# Redesigning a minibinder against sordarin/hypoxysordarin biosynthesis cluster protein G

The surface covered by the binder lay mostly near the C-terminus of sordarin/hypoxysordarin biosynthesis cluster protein G from Sordaria araneosa. It comprised a short, largely hydrophobic helix, the loop trailing from it, and a neighboring patch of charged side chains. The binder was a helical protein of 87 residues that met this surface with its second, third and fourth helices.

Target sequence: MAGKEIQTPDQAEAFVAKVFDVLDSYDYTRFGEVLSTDLKYEGGLQKTSGLDNFINDIKASTQRMPGLQTSHSRYRTELTAEGTIYSEGHSNASLESNPGKVVTVPMIGVFKLDSEDGKIKEMRIYKDRLPFLALHQALPGMKANN

Starting binder sequence: SSVPDDELDKLSPEELRKELKKILKLARRLLKKAKKMNPNGDPKIEFVIEMLEEHIARVKAALAMANESIKADQIRYFRRAIRQITG

Predicted structure:
Amino acid sequence: MAGKEIQTPDQAEAFVAKVFDVLDSYDYTRFGEVLSTDLKYEGGLQKTSGLDNFINDIKASTQRMPGLQTSHSRYRTELTAEGTIYSEGHSNASLESNPGKVVTVPMIGVFKLDSEDGKIKEMRIYKDRLPFLALHQALPGMKANN
Amino acid sequence: SSVPDDELDKLSPEELRKELKKILKLARRLLKKAKKMNPNGDPKIEFVIEMLEEHIARVKAALAMANESIKADQIRYFRRAIRQITG
């Protein structure tokens, strides 16, 4: 049972924790446990329609960052009268090739649920991705002065 | 010639906008270079290309704002991101 019967901030917090456990597993067969097939996703300048397209976007991103590991923490979760969940916390990323280097950025997630099955039908993620450049060493031959 | 990070607080909004334009020019040059370096789709270079495209879009958005909205900390931030690529 996805996010059915969320009525309190504590219940919303528990649901968001489950959502990120699923997303951070990178087991795409589990994404349908919490995300609707017709998901509307917005993150930064990206707008994606449909769960399959969202999964394909993540697959492409992880191909560009082999060994990526992520986790998410929350320090504030709010539930509106309309049932929208706002979650404030941090996104943490590292690479298997350099596990001691963890990049952490603040983030806000906004989750709107389908009333019938409690899955996320709309998800917006606001976080700054540019600091994740620090996960890699500088590229040879990429000089600012040439 | 770029104004040093520790001198940026002395600049007018108009001067800060000029520094943003220099950042945009540099980021576009680096994007072209990264694309030339990557005919075979190396994942590390593909990631850098993606991030440079995002960096450019964000600098362009900052340039579209009124001068009074442009801050020295934005310049420092965008420069720091570039330094992760170039060293």

All structures and outcomes here were computed predictions, untested by experiment. Each mutant was built on the best design so far, called the current lead, and compared with it. Residues belong to the binder unless marked as the target's.

## 1. D6S and H55L

The predicted effect of D6S with H55L on binding was positive. Position 6, in helix 1, made no lasting contact with the target as either aspartate or serine. In helix 3, H55 had rested against target L130, and leucine did the same. A fully nonpolar side chain may have been a better partner for that leucine, although the two substitutions were not tested separately. Both were carried forward.

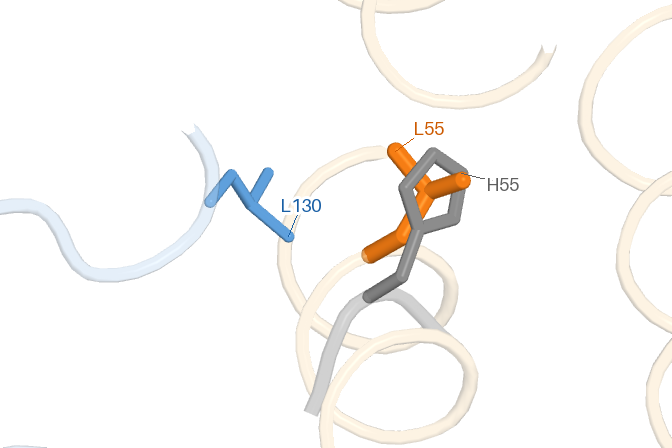
H55L beside target L130, with the old side chain in gray, the new one in orange and the target in blue. Here and below, any dashes link polar atoms that lie close in one sampled model; some don't hold up in repeat predictions, and the text doesn't count them.

## 2. L55A and Q84N

L55A with Q84N was predicted to destabilize the complex. A55 still touched target L130, and N84 in helix 4 kept the glutamine's contacts with target L133 and A134. Elsewhere, a few contacts formed, while F47 lost target F132. Both new side chains were shorter, so they may have covered the same hydrophobic partners less completely. The current lead was kept.

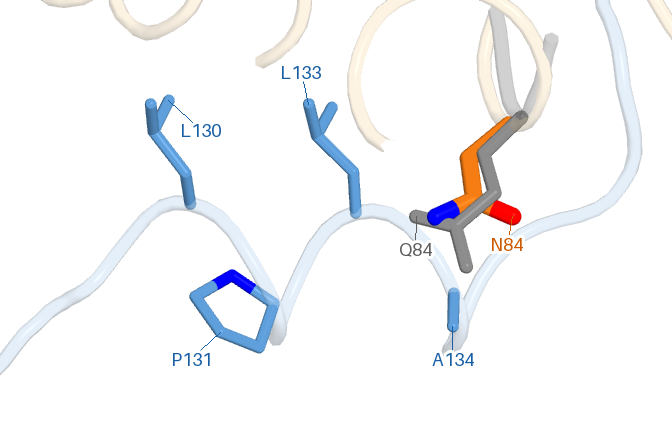
Q84N with target L130, P131, L133 and A134.

## 3. K33Q and R58Q

The prediction placed K33Q with R58Q above the current lead. In helix 2, position 33 stayed against target M142, but its hydrogen bond moved from target N146 to the backbone of target G141. In helix 3, position 58 traded a salt bridge with target D128 for a hydrogen bond and remained against target L130.

Glutamine can form hydrogen bonds without bringing a charge next to hydrophobic residues, which might have helped at either site. This mutant became the current lead.

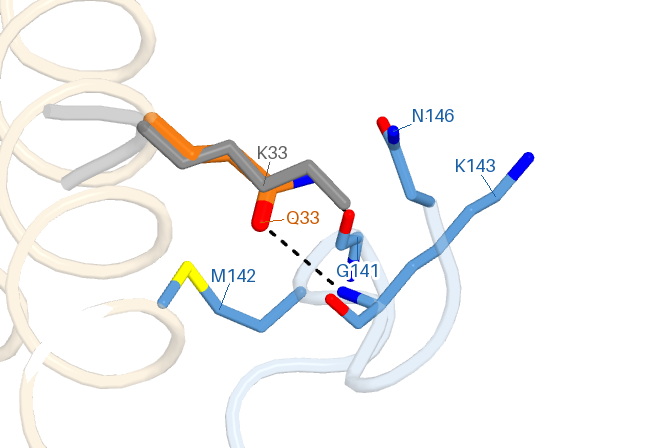
K33Q with target G141, M142, K143 and N146.

## 4. V48F and F78Y

Under V48F and F78Y, predicted affinity went up. V48 in helix 3 had touched target H136 and L139, and the larger phenylalanine also reached target L133 and A138. In helix 4, F78 had only grazed target L130, whereas tyrosine settled against it. Fuller coverage of nonpolar surface at either position could explain the gain, and both substitutions were retained.

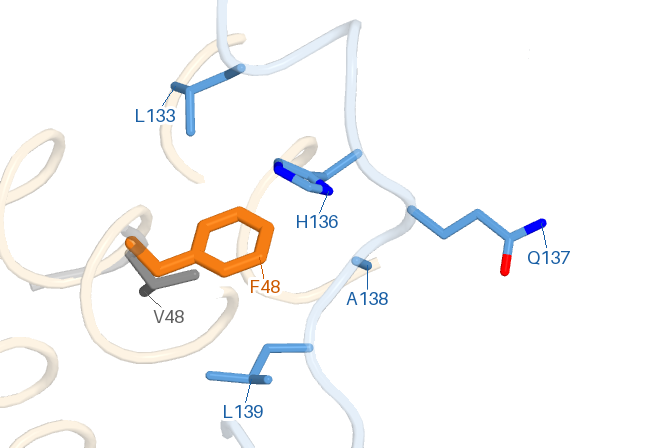
V48F with target L133, H136, Q137, A138 and L139.

## 5. Q33K and Q84L

Set against the current lead, the mutant carrying Q33K and Q84L was modelled as an equivalent binder. Lysine kept the contact with target M142 and made a hydrogen bond to the target backbone at G141 instead of K143. L84 added target A134 to the existing contact with target L133, with no evident net benefit. Neither substitution was adopted.

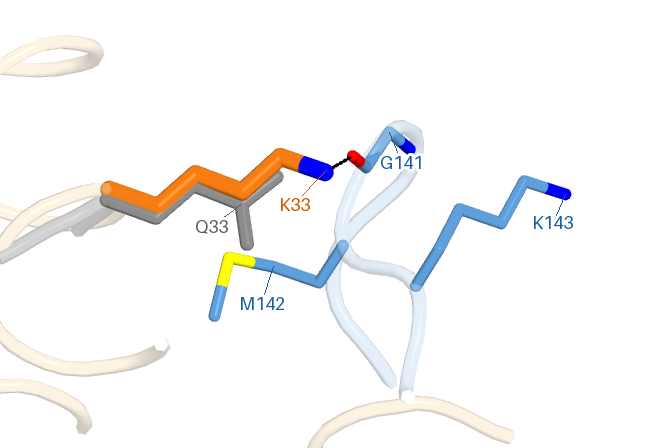
Q33K with target G141, M142 and K143.

## 6. Y77H and Q84N

The computed effect of Y77H with Q84N on binding was neutral. In helix 4, histidine preserved the tyrosine's hydrogen bond to target D128, but leaned on target P131 instead of target D128 and L130. N84 touched target A134 as well as L133. A81 came into contact with target L130, perhaps making up for the missing tyrosine ring. The current lead stayed in place.

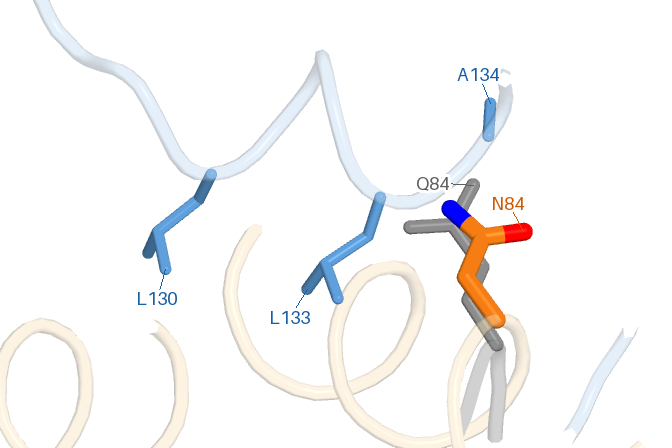
Q84N with target L130, L133 and A134.

## 7. L26Q and Q84K

L26Q with Q84K left the predicted stability of the complex about the same. L26 in helix 2 had lain against target A144, while glutamine formed hydrogen bonds to that residue's backbone and to target N145. K84 kept the contact with target L133. Hydrogen bonds near a chain end often compete with water, which may be why these brought no clear gain. The pair was set aside.

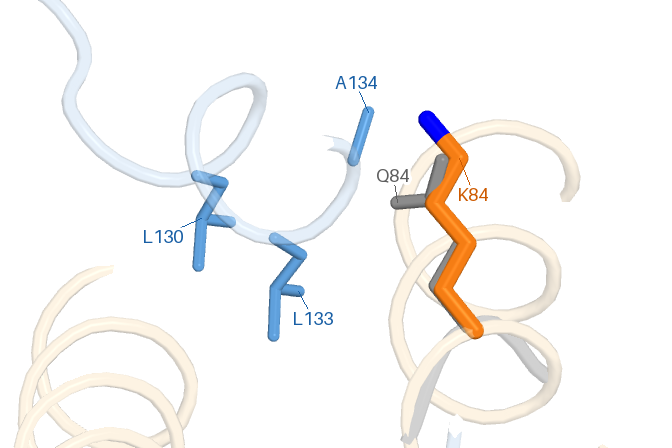
Q84K with target L130, L133 and A134.

## 8. F48Y and Q58R

In predicted binding, F48Y with Q58R fell far below the current lead. Tyrosine retained target L133 and L139 and formed a hydrogen bond to the backbone of target Q137, but lost target H136 and A138. R58 regained its salt bridge with target D128 and gave up target L130. Both A34 and M37 lost contact with target M142.

Accommodating the hydroxyl may have shifted the target loop, though the returning arginine could also have contributed. Neither was kept.

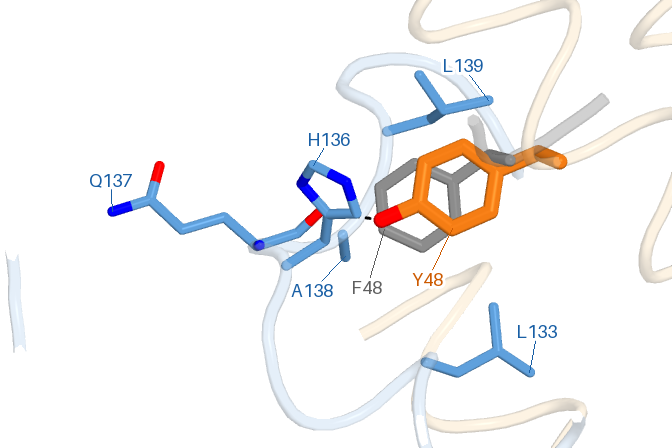
F48Y with target L133, H136, Q137, A138 and L139.

## 9. F48Q and T86F

With F48Q and T86F, expected affinity dropped sharply. Q48 touched target L139 and M142 and made a hydrogen bond to the former's backbone, but abandoned target L133, H136 and A138. In helix 4, F86 kept target M142 and lost target A144, while L26, L30 and Q33 lost their earlier packing on those residues. Removing one ring and introducing another probably rearranged how the loop was held. The current lead stood.

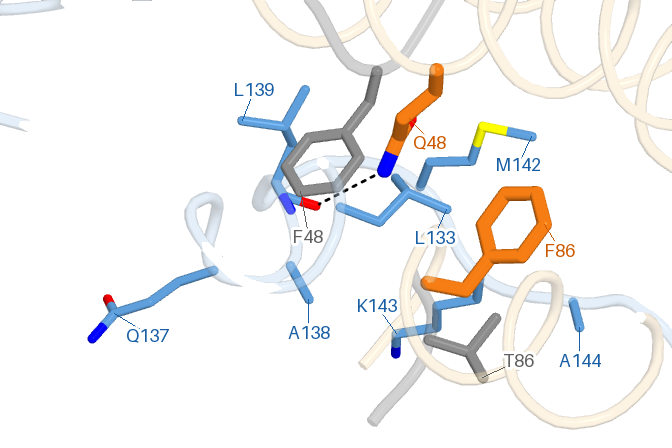
F48Q and T86F with target L133, A138, L139, M142 and A144.

## 10. F48V and Q84K

The mutant combining F48V and Q84K was a weaker predicted binder than the current lead. Valine reached only target H136 and L139, giving up target L133 and A138, while K84 stayed against target L133. Because Q84K had been tolerated in mutant 7, the smaller side chain at position 48 was the likelier cause. The mutant was discarded.

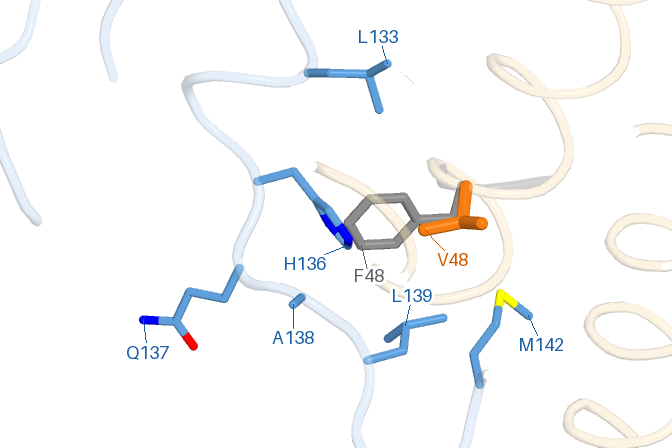
F48V with target L133, H136, A138, L139 and M142.

## 11. M37W and T86M

M37W with T86M had a negative effect on modelled binding. M37 in helix 2 had touched target L139 and M142, whereas tryptophan lay along target P140, G141 and M142. M86 kept the threonine's partners, target M142 and A144. Nearby, A34 lost target M142 and I45 lost target L139, suggesting that extra bulk at one or both sites displaced the loop. Neither substitution went forward.

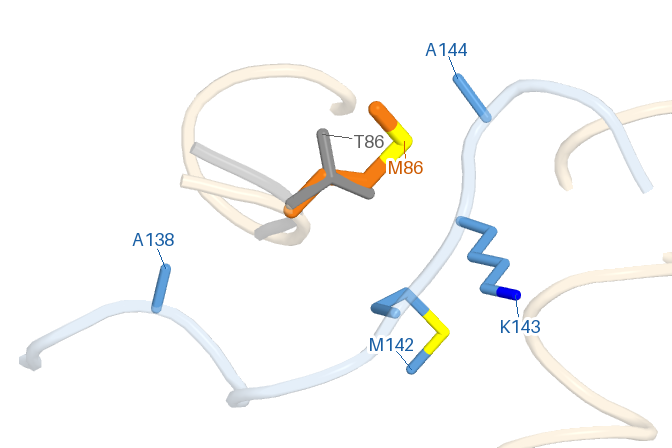
T86M with target A138, M142, K143 and A144.

## 12. I82Y and Q84Y

I82Y with Q84Y destabilized the modelled complex. I82 in helix 4 had lacked a consistent target partner, and tyrosine reached target A144. Y84 touched target L133 and A134 and formed hydrogen bonds to the target backbone at A134 and H136. However, L26 lost target A144, and Q33 and A34 lost target M142. The new contacts appeared to come at the expense of helix 2, and the current lead was retained.

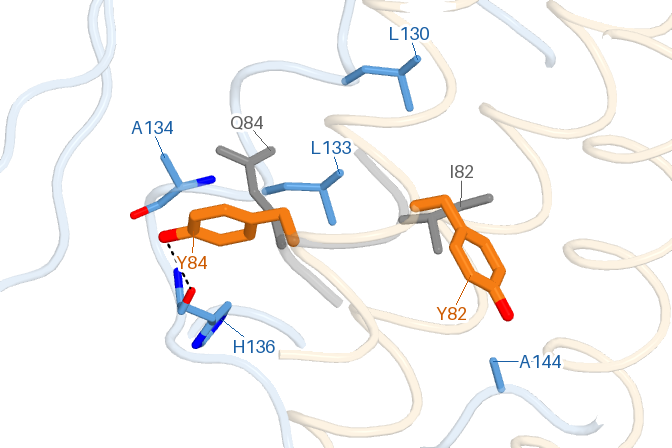
I82Y and Q84Y with target L130, L133, A134, H136 and A144.

## 13. Q33K and E53Q

The prediction put Q33K with E53Q roughly level with the current lead. K33 again touched target M142 and bonded to the backbone of target G141. Position 53 in helix 3 only brushed target L45 with either side chain, so its charge probably mattered little. A34 and M37 lost target M142 here too, so that loss alone could not explain the earlier declines. The pair was not adopted.

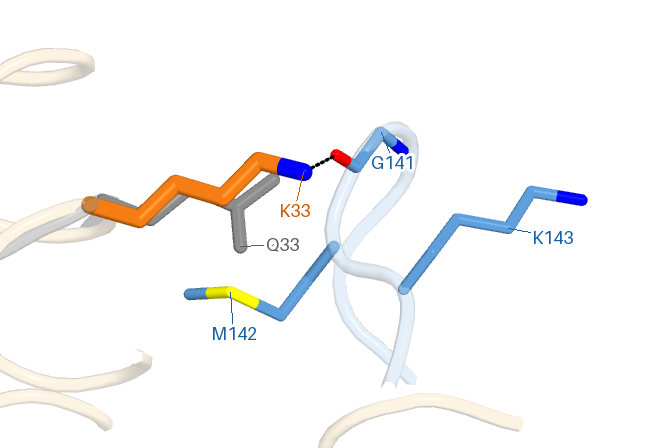
Q33K beside target G141, M142 and K143.

## 14. Q33K and E46D

Under Q33K and E46D, computed affinity held steady. Lysine repeated its switch from the backbone of target K143 to that of target G141. In helix 3, the shorter aspartate still lay against target R64, apparently preserving what glutamate had provided. The current lead was unchanged.

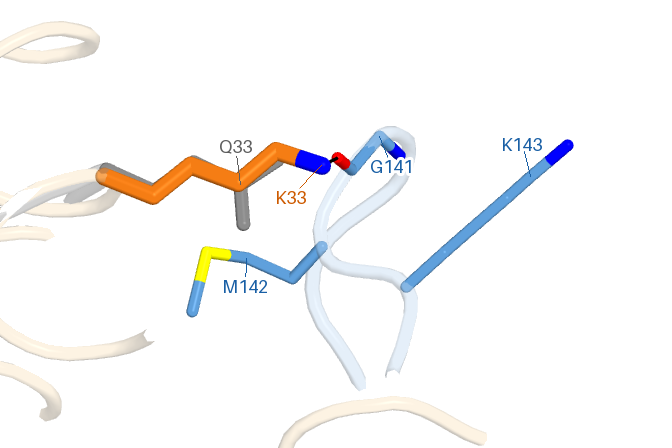
Q33K near target G141, M142 and K143.

## The resulting design

The best design was mutant 4, which carried D6S, K33Q, V48F, H55L, R58Q and F78Y. Its predicted binding was far better than that of the starting design, although confidence in the modelled interface was only moderate.

Final binder sequence: SSVPDSELDKLSPEELRKELKKILKLARRLLKQAKKMNPNGDPKIEFFIEMLEELIAQVKAALAMANESIKADQIRYYRRAIRQITG

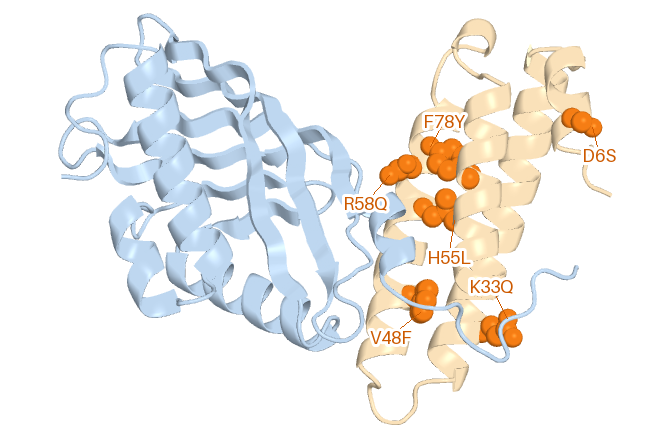
The whole final complex, with the target in pale blue, the binder in pale orange and side chains that differ from the start as orange spheres.

## What this target wants from a binder

The predictions most clearly favored phenylalanine at position 48, spanning target L133, H136, A138 and L139. Mutants with valine, glutamine or tyrosine there all fared worse, though each carried a second substitution. Around target L130 they favored L55 and Y78, with neutral Q58 and Y77 offering hydrogen bonds to target D128. These preferences also came from paired changes, and histidine was tolerated at position 77.

Target M142 lay against L30, Q33, A34, M37 and T86. E50 formed salt bridges with target R64 and R129, and F47, M51 and I85 covered target L133, although those four binder positions were never varied.

There was latitude at positions 26, 33, 46 and 53 for the residues tried, and at position 84 for leucine, lysine or asparagine in some pairings. The predictions argued against bulkier pairs at positions 37 and 86 or 82 and 84, and against shortening positions 55 and 84 together. Overall, they favored close nonpolar coverage of the target's short helix and the start of its loop over extra hydrogen bonds or bulk along its tail.